# Editing a minibinder against a DUF2262 domain-containing protein

Target, a DUF2262 domain-containing protein from Gimesia aquarii (possibly one domain of it): MHDLQWTPDLESWTMMLNNDVFDELEIEVKTDGEADPPTPKQIAAVDMICSLTRADLKTIATLVKTWAEENMEEEDLEEMEAEDFELEIGGVVVPKLRDSEALYFIFTGDSEVDIEHGLGCVCKNGSQFAICDTDYAYMDYDWDAIKELEALFA

Starting minibinder, 67 residues: SERRLRRWERLYEYLRREYGDNPLARTIIERLRALIEAEAAGLSTVSSESSSQRVRRLAYLARKAAQ

Predicted structure:
Amino acid sequence: MHDLQWTPDLESWTMMLNNDVFDELEIEVKTDGEADPPTPKQIAAVDMICSLTRADLKTIATLVKTWAEENMEEEDLEEMEAEDFELEIGGVVVPKLRDSEALYFIFTGDSEVDIEHGLGCVCKNGSQFAICDTDYAYMDYDWDAIKELEALFA
Amino acid sequence: SERRLRRWERLYEYLRREYGDNPLARTIIERLRALIEAEAAGLSTVSSESSSQRVRRLAYLARKAAQ
């Protein structure tokens, strides 16, 4: 929490997390383009990120495999090895949401499953996970975009 | 890592092929290329994880600029 630094080139507050679960996870707390302090909901989301467990990572890995099986062509799947289903997590983004009651954060990363868009994983309220592409981490969250997040858990 | 760099090279080639004719997107794609080159040469001023986020962000911005 106290380690968040203003990062002008990202227009965001950032920190690096190192714990039993993550090595060098970059946490990016989004702003409206100004160096306003993170909101209480954003701080709560950072707290949730810091509390995730290895079981949560296993859940994400299982979801990536399921997503690949549902969205990739059979011939492409046949050529993949187990490590190709890994999400190589690069960071996590905490969006600034105007009218959401739920807390969201989005893991971003690289995966052989979708090189072009990358893969992401949205977490809702620290306990529900859904696979997405990385665009979810970088889009501007207005009224309509918040509905896109919510739709992942409908 | 070498796998990460190879994936980023493929991403760059994809973006150039699909969006390289759009002048705004091309500018962003070339910034993405510069990040890949810096990482490959060991000249990046940020961690590989931070570079990954910046690469993915630039890919997103290039696609949006072309739309």
């Amino acid at each position: 929490m106290h380690d968040l630094q203003w990062t002008p080139d990202l227009e965001s507050w950032t920190m690096m997390l190192n714990n039993d679960v993550f090595d060098e996870l970059e946490i990016e707390v989004k702003t409206d383009g100004e160096a306003d302090p993170p909101t209480p909901k954003q701080i709560a989301a950072v707290d949730m990120i810091c509390s995730l467990t290895r079981a949560d990572l296993k859940t994400i890995a299982t979801l990536v495999k399921t997503w690949a099986e549902e969205n990739m062509e059979e011939e492409d799947l046949e050529e993949m090895e187990a490590e190709d289903f890994e999400l190589e997590i690069g960071g996590v983004v905490v969006p600034k949401l105007r009218d959401s009651e739920a807390l969201y954060f989005i893991f971003t990363g690289d995966s052989e499953v979708d090189i072009e868009h990358g893969l992401g994983c949205v977490c809702k309220n620290g306990s529900q996970f859904a696979i997405c592409d990385t665009d979810y981490a970088y889009m501007d969250y207005d009224w309509d975009a918040i509905k896109e997040l919510e739709a992942l858990f409908a | 890592s070498e796998r990460r760099l190879r994936r980023w090279e493929r991403l760059y080639e994809y973006l150039r092929r699909e969006y390289g004719d759009n002048p705004l997107a091309r500018t962003i794609i070339e910034r993405l290329r510069a990040l890949i080159e810096a990482e490959a040469a060991g000249l990046s001023t940020v961690s590989s994880e931070s570079s990954s986020q910046r690469v993915r962000r630039l890919a997103y911005l290039a696609r949006k600029a072309a739309q």

The target site was largely acidic. It included strands carrying Glu26, Glu28, Glu88 and Asp110, an uncharged stretch from Gly90 to Val93, a loop from Glu112 to Gly118, and a helix bearing Asp135 and Tyr138. The binder faced it with its arginine-rich first and third helices. All structures and binding outcomes here were computed, and none was measured.

## Step 1: W8Y+R57K

Binder Trp8 hydrogen-bonded to target Asp110, while Arg57 rested on target Tyr138, near the like-charged Lys30. Benchmarked against the starting design, the W8Y+R57K variant ranked about equally for predicted binding.

Tyr8 made no steady contact. Lys57 kept both of arginine's neighbours and added a hydrogen bond to the backbone of target Leu10. The Trp8 bond may have been dispensable, or its loss offset. Neither edit was kept.

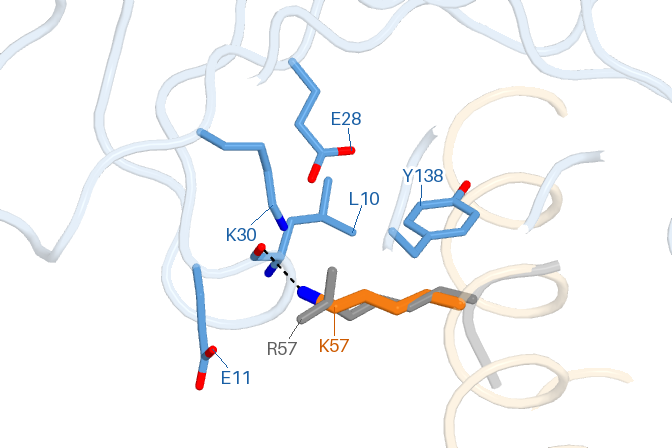
R57K beside target Leu10, Lys30 and Tyr138, with the old side chain gray, the new one orange and target residues blue. Only one of the repeated predictions is pictured each time, with dashes for its possible hydrogen bonds; the text follows the consensus of the predictions, so the two can differ.

## Step 2: R57E

This edit reversed the charge of binder Arg57, the residue beside target Lys30 and Tyr138. Set against the starting design, the R57E variant was predicted to be a roughly equivalent binder.

Glu57 stayed on Tyr138 and formed a salt bridge with Lys30, but lay near the target's negative Glu28. One repulsion had apparently been traded for another, and Arg57 stayed.

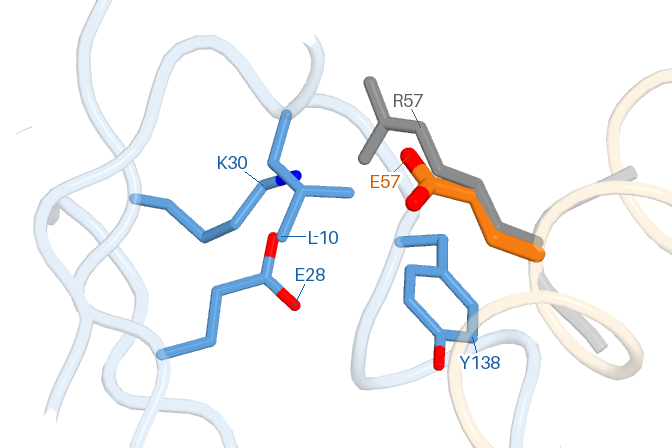
R57E with target Glu28, Lys30 and Tyr138.

## Step 3: E49A

Binder Glu49, in the third helix, lay against target Gly90 and close to target Glu24. Given E49A, binding was expected to improve.

Ala49 packed against both residues. Removing a carboxylate from beside another probably relieved repulsion, while the methyl group preserved the contact. This variant became the best design so far.

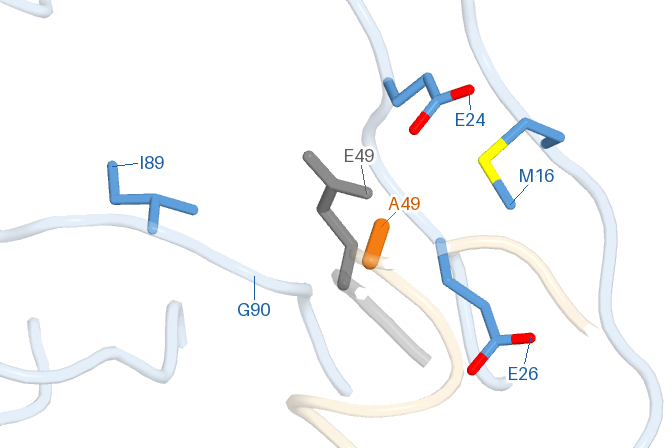
E49A with target Glu24, Glu26 and Gly90.

## Step 4: L61M

Binder Leu61, in the third helix, had no lasting contact with the target. According to the prediction, L61M made the binder no better or worse at holding it.

Met61 made none either, so a neutral result was unsurprising, although binder Arg57 gained a salt bridge with target Glu28. The edit was dropped.

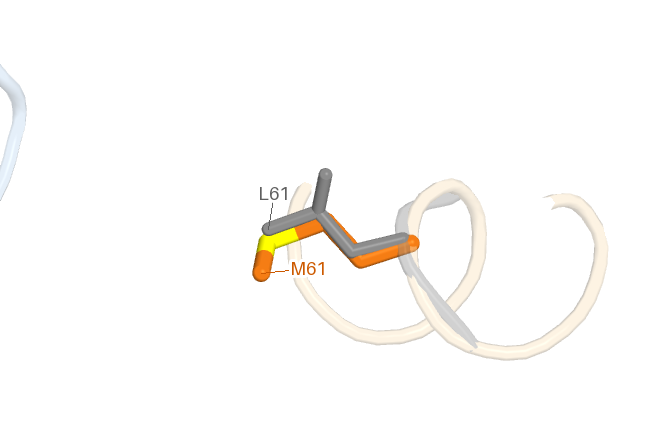
L61M, with no target residue near enough to draw.

## Step 5: S50F+R63Q

Binder Ser50 hydrogen-bonded to target Glu26. Arg63 lay against target His117 and paired with Asp135. The S50F+R63Q variant's predicted affinity decreased relative to the best design so far.

Phe50 leaned on Glu26 but could not replace the hydrogen bond, and neutral Gln63 only grazed its neighbours. Binder Gln53 also lost its backbone hydrogen bond to target Tyr138. Either edit could have been responsible, and both were discarded.

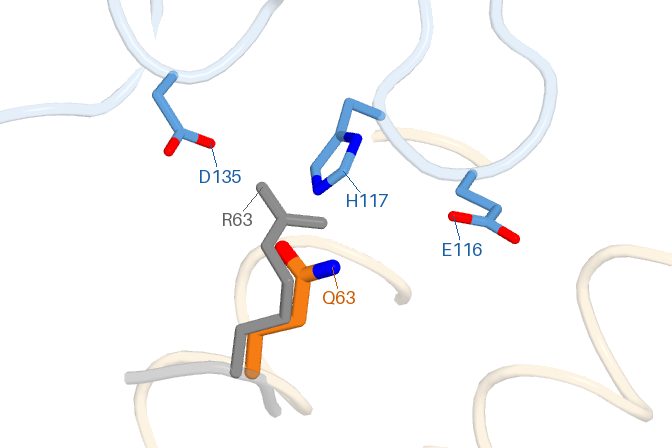
R63Q with target Glu116, His117 and Asp135.

## Step 6: L24E+A25G

Binder Leu24 and Ala25 sat in the second helix, without steady target contacts. With L24E+A25G, computed affinity was maintained.

The new residues also stayed off the interface, which probably explained why the added charge mattered little. Neither was carried forward.

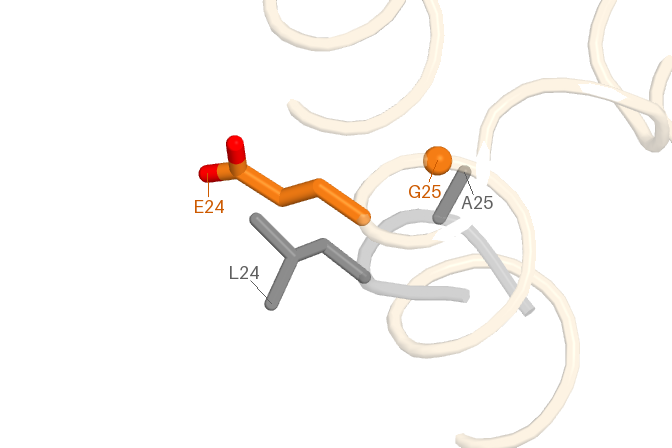
L24E+A25G, with no target residue within drawing range.

## Step 7: S50V+Q53F

Binder Ser50 bonded to target Glu26, while Gln53 lay on target Gly91 and hydrogen-bonded to Thr108 and Tyr138. Benchmarked against the best design so far, the S50V+Q53F variant ranked higher for predicted binding.

Val50 settled against target Met16, Glu24 and Gly90, and Phe53 covered Glu26, Gly90, Gly91 and Val93. Glycines leave a strand's backbone exposed, offering a flat surface for a ring. Nonpolar packing seemed to outweigh the lost hydrogen bonds, though this step could not divide the credit. Both edits joined E49A.

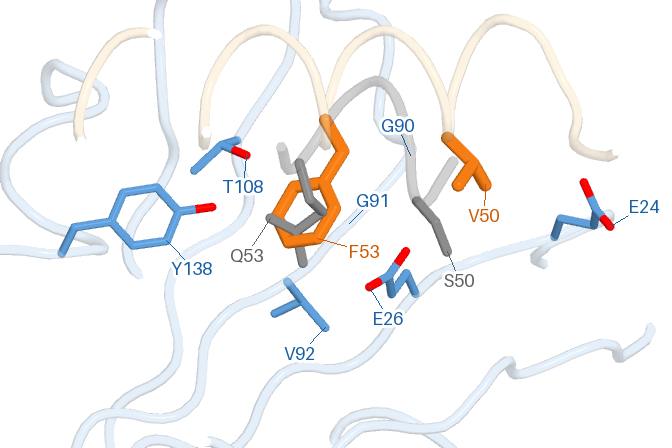
S50V+Q53F with target Glu24, Glu26, Gly90, Gly91 and Tyr138.

## Step 8: K64R

Binder Lys64, late in the third helix, had no steady partner on the target. Set against the best design so far, the K64R variant was an equivalent binder in the prediction.

Arg64 found no partner either. The swap preserved the charge at the edge of the site and was not kept.

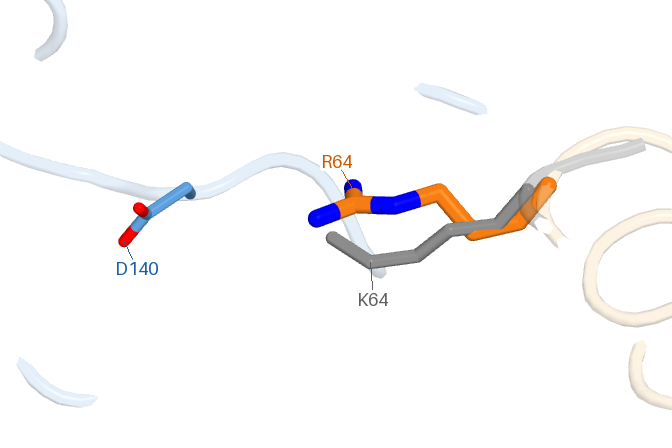
K64R near target Asp140.

## Step 9: L61M

Binder Leu61, still without a steady contact, was changed again, now with Val50 and Phe53 present. Given L61M, binding was expected to be essentially unaltered.

Methionine again failed to engage the target, suggesting that this position contributed little directly. Leucine remained.

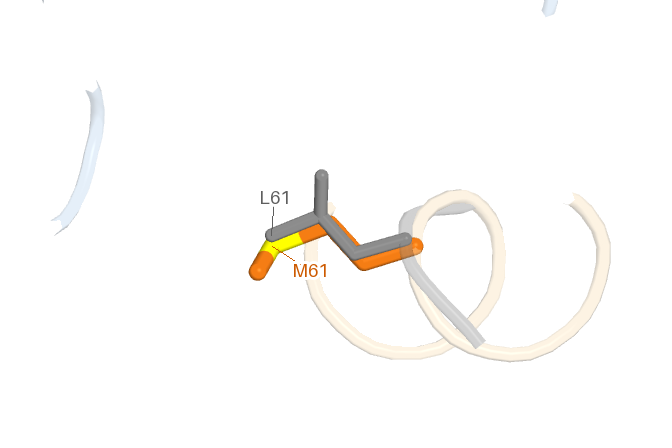
L61M, with no target residue close enough to show.

## Step 10: R7A

Binder Arg7, in the first helix, formed salt bridges with target Glu88, Asp110 and Glu112 and lay against Ile115. According to the prediction, R7A made the binder better at holding the target.

Ala7 packed against target Ile115 and Glu116. Binder Arg4 picked up a salt bridge with Asp110, and Arg3 gained contact with Ile115 while losing its bridges to Glu83 and Asp84. The small side chain may have let the helix settle against the target loop, with a neighbouring arginine taking over some charge pairing. R7A entered the best design so far.

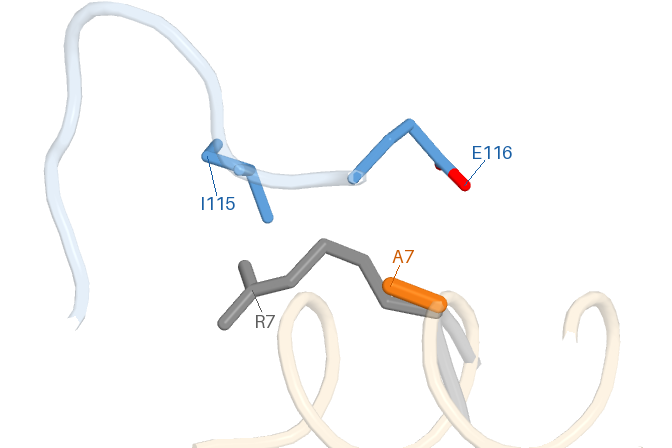
R7A with target Ile115 and Glu116, the old binder overlaid on the new pose.

## Step 11: V46N

Binder Val46, in the loop before the third helix, only brushed target Met16 and Glu24. The V46N variant's predicted affinity decreased sharply.

Asn46 had no steady contact, and the binder shifted, losing the bridge from its Arg4 to target Glu88. Valine's slight contacts did not explain so large a drop, though it may have helped shape the loop. The edit was rejected.

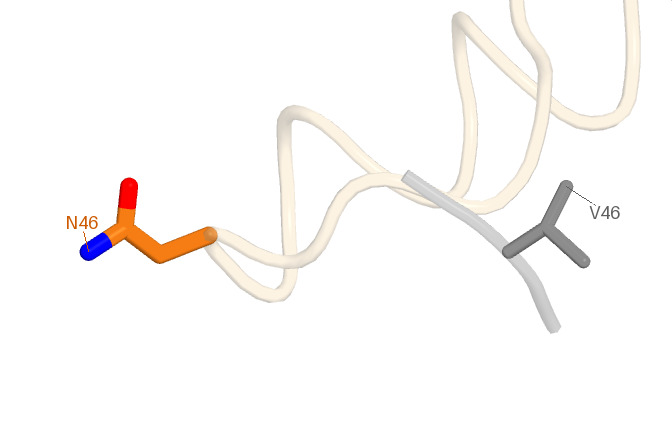
V46N, with the old binder overlaid on the new pose and no target residue near enough to draw.

## Step 12: R31L+R57D

Binder Arg31, in the second helix, grazed target Asp9. Arg57 by now bridged target Glu26 and Glu28 and rested on Leu10 and Tyr138. With R31L+R57D, computed affinity worsened greatly.

The binder could no longer be placed reliably, so there were no new contacts to interpret. A short acidic side chain near two glutamates might have been unfavorable, but the leucine could also have been responsible. Both edits were dropped.

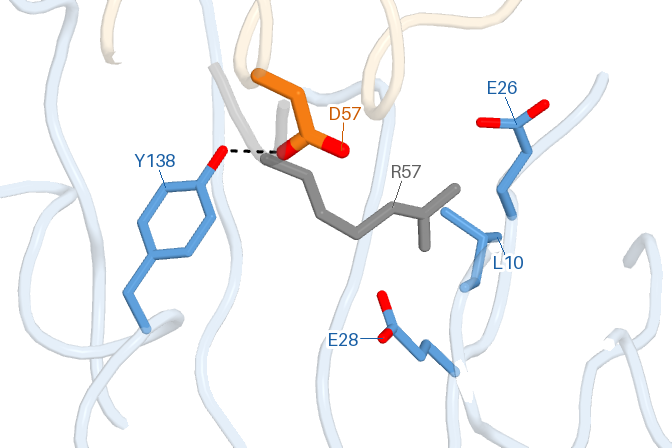
R57D with target Leu10, Glu26, Glu28 and Tyr138.

## Step 13: A49P+F53Q

Binder Ala49 now lay against target Glu88, and Phe53 spanned target Glu26, Gly90, Gly91, Val93 and Tyr138. Benchmarked against the best design so far, the A49P+F53Q variant ranked far lower for predicted binding.

The binder moved, leaving Pro49 in only faint contact with Glu26. Gln53 hydrogen-bonded to target Glu28 and the Val92 backbone but no longer covered Gly90. Losing the ring and constraining the backbone with proline were both plausible causes. Neither edit was retained.

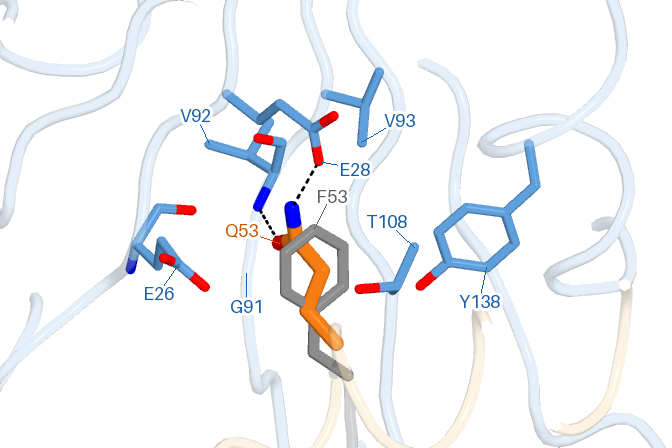
F53Q with target Glu28, Gly91, Val92, Val93 and Tyr138.

## Step 14: R31E

This edit reversed the charge of binder Arg31, which lightly touched target Asp9. Set against the best design so far, the R31E variant was predicted to bind about as well.

Glu31 made no steady contact, and the edit was not kept. Arginine was evidently unnecessary here, which pointed toward R57D in step 12 without clearing the leucine.

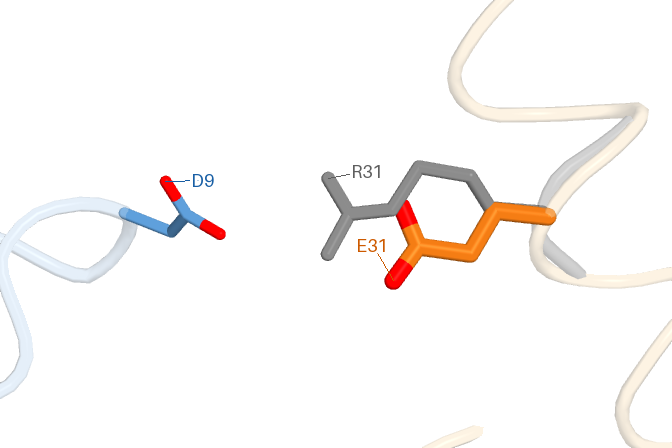
R31E near target Asp9.

## Step 15: E13A+A49P

Binder Glu13, in the first helix, had no steady target contact, while Ala49 touched target Glu88. Given E13A+A49P, binding was expected to be greatly diminished.

Ala13 stayed off the interface, Pro49 just reached target Glu26, and the pose shifted. Proline lacks a backbone NH and can distort a helix, making it the likelier cause both for its chemistry and for its presence in step 13, although it was never tested alone. Both edits were discarded.

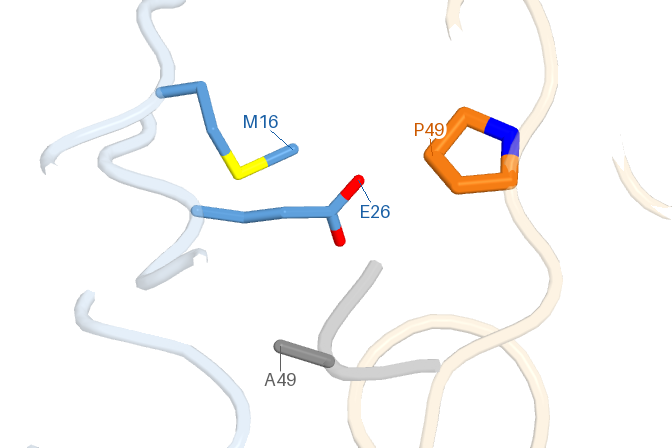
A49P with target Met16 and Glu26, the old binder overlaid on the new pose.

## Step 16: R56M

Binder Arg56 paired with target Asp110, hydrogen-bonded to the His117 backbone, and lay against His117, Thr134 and Tyr138. According to the prediction, R56M left the binder no better or worse at holding the target.

Met56 fitted among target Gly109, Asp110, His117, Gly118 and Thr134, and binder Trp8 regained its hydrogen bond to Asp110. These contacts may have compensated for the lost salt bridge. Arg56 stayed.

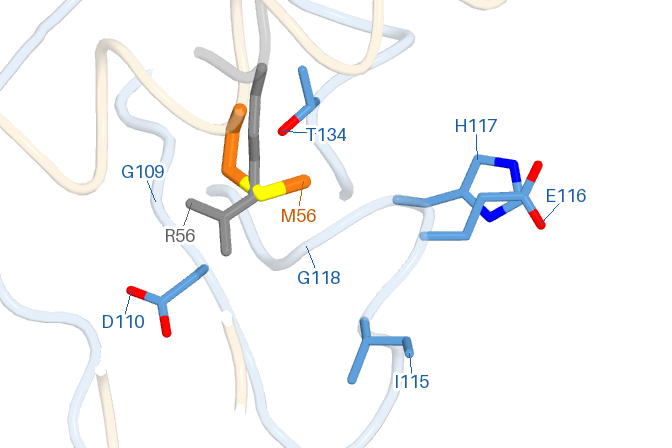
R56M with target Gly109, Asp110, His117, Gly118 and Thr134.

## Step 17: F53M

Binder Phe53 covered target Gly90 and Gly91 and reached Glu26, Val93 and Tyr138. The F53M variant's predicted affinity fell steeply.

Met53 still touched both glycines and Glu26, and added target Glu28 and Thr108, but lost the packing against Val93 and Tyr138. This single edit suggested that hydrophobicity was not enough and that the broad, rigid ring mattered. Phenylalanine was retained.

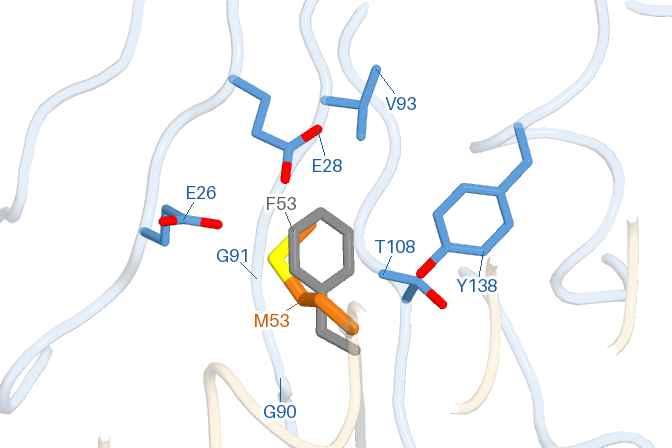
F53M with target Glu26, Gly90, Gly91, Val93, Thr108 and Tyr138.

## Step 18: R57E

Binder Arg57, which bridged target Glu26 and Glu28 and touched Leu10 and Tyr138, was again changed to glutamate. With R57E, computed affinity was roughly maintained.

Glu57 lost both bridges and sat near Glu28, yet stayed on Tyr138, as in step 2. That packing may have mattered more than charge, so negative charge alone could not explain step 12. The edit was not adopted.

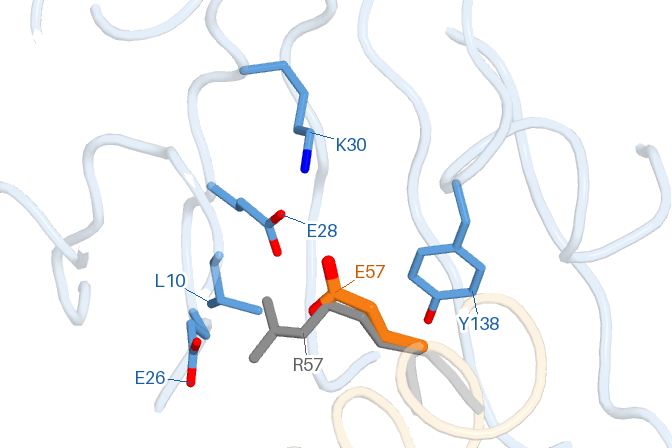
R57E with target Glu26, Glu28 and Tyr138.

## Step 19: V50L

Binder Val50 nestled against target Met16, Glu24 and Gly90. Benchmarked against the best design so far, the V50L variant ranked lower for predicted binding.

Leu50 kept Met16 and Glu24 but exchanged Gly90 for Glu26. The longer side chain probably fitted this spot less well, consistent with the Phe50 variant in step 5. Valine stayed.

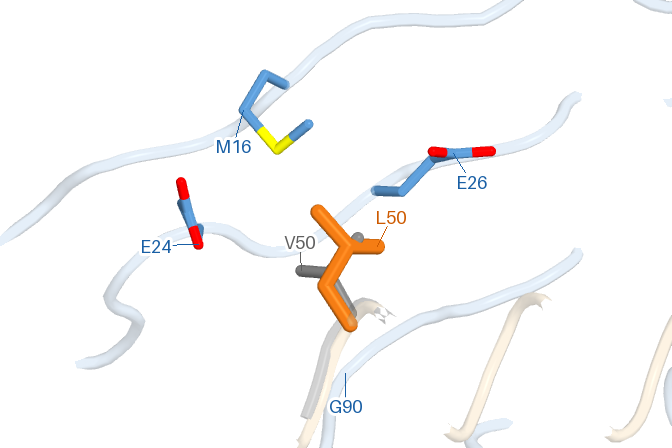
V50L with target Met16, Glu24, Glu26 and Gly90.

## The final design and what the target favors

The best design overall carried R7A+E49A+S50V+Q53F. It ranked far above the start for predicted binding, and its interface was modelled with confidence.

Final sequence: SERRLRAWERLYEYLRREYGDNPLARTIIERLRALIEAEAAGLSTVSSAVSSFRVRRLAYLARKAAQ

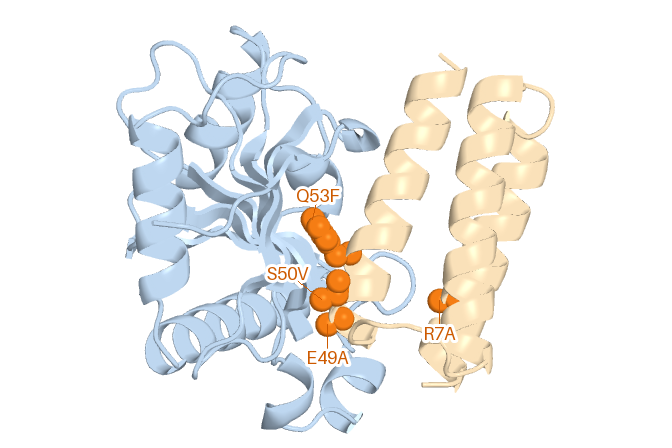
The final complex, with the target pale blue, the binder pale orange and the side chains that differ from the start as orange spheres.

The predictions favored a nonpolar core on the binder's third helix: an aromatic ring at 53 over target Gly90, Gly91 and Val93, and a compact valine at 50 against Met16 and Gly90. Alanine was preferred to glutamate at binder position 49, near the target's acidic residues, and to arginine at 7, against Ile115 and Glu116.

Around this core, binder Arg3, Arg4, Arg10, Arg54, Arg63 and Lys64 paired with target acids, and Tyr60 rested on Tyr138 and Met139, though the value of each was not established. Salt bridges were not always needed: methionine served at binder position 56 and glutamate at 57, both long enough to keep packing. The edits at 24, 25, 61 and 64 changed little.

The predictions argued against methionine at binder position 53, leucine at 50 and asparagine at 46. Proline at 49, aspartate at 57 and phenylalanine at 50 also looked worth avoiding, with less certainty because each was tried only alongside another edit.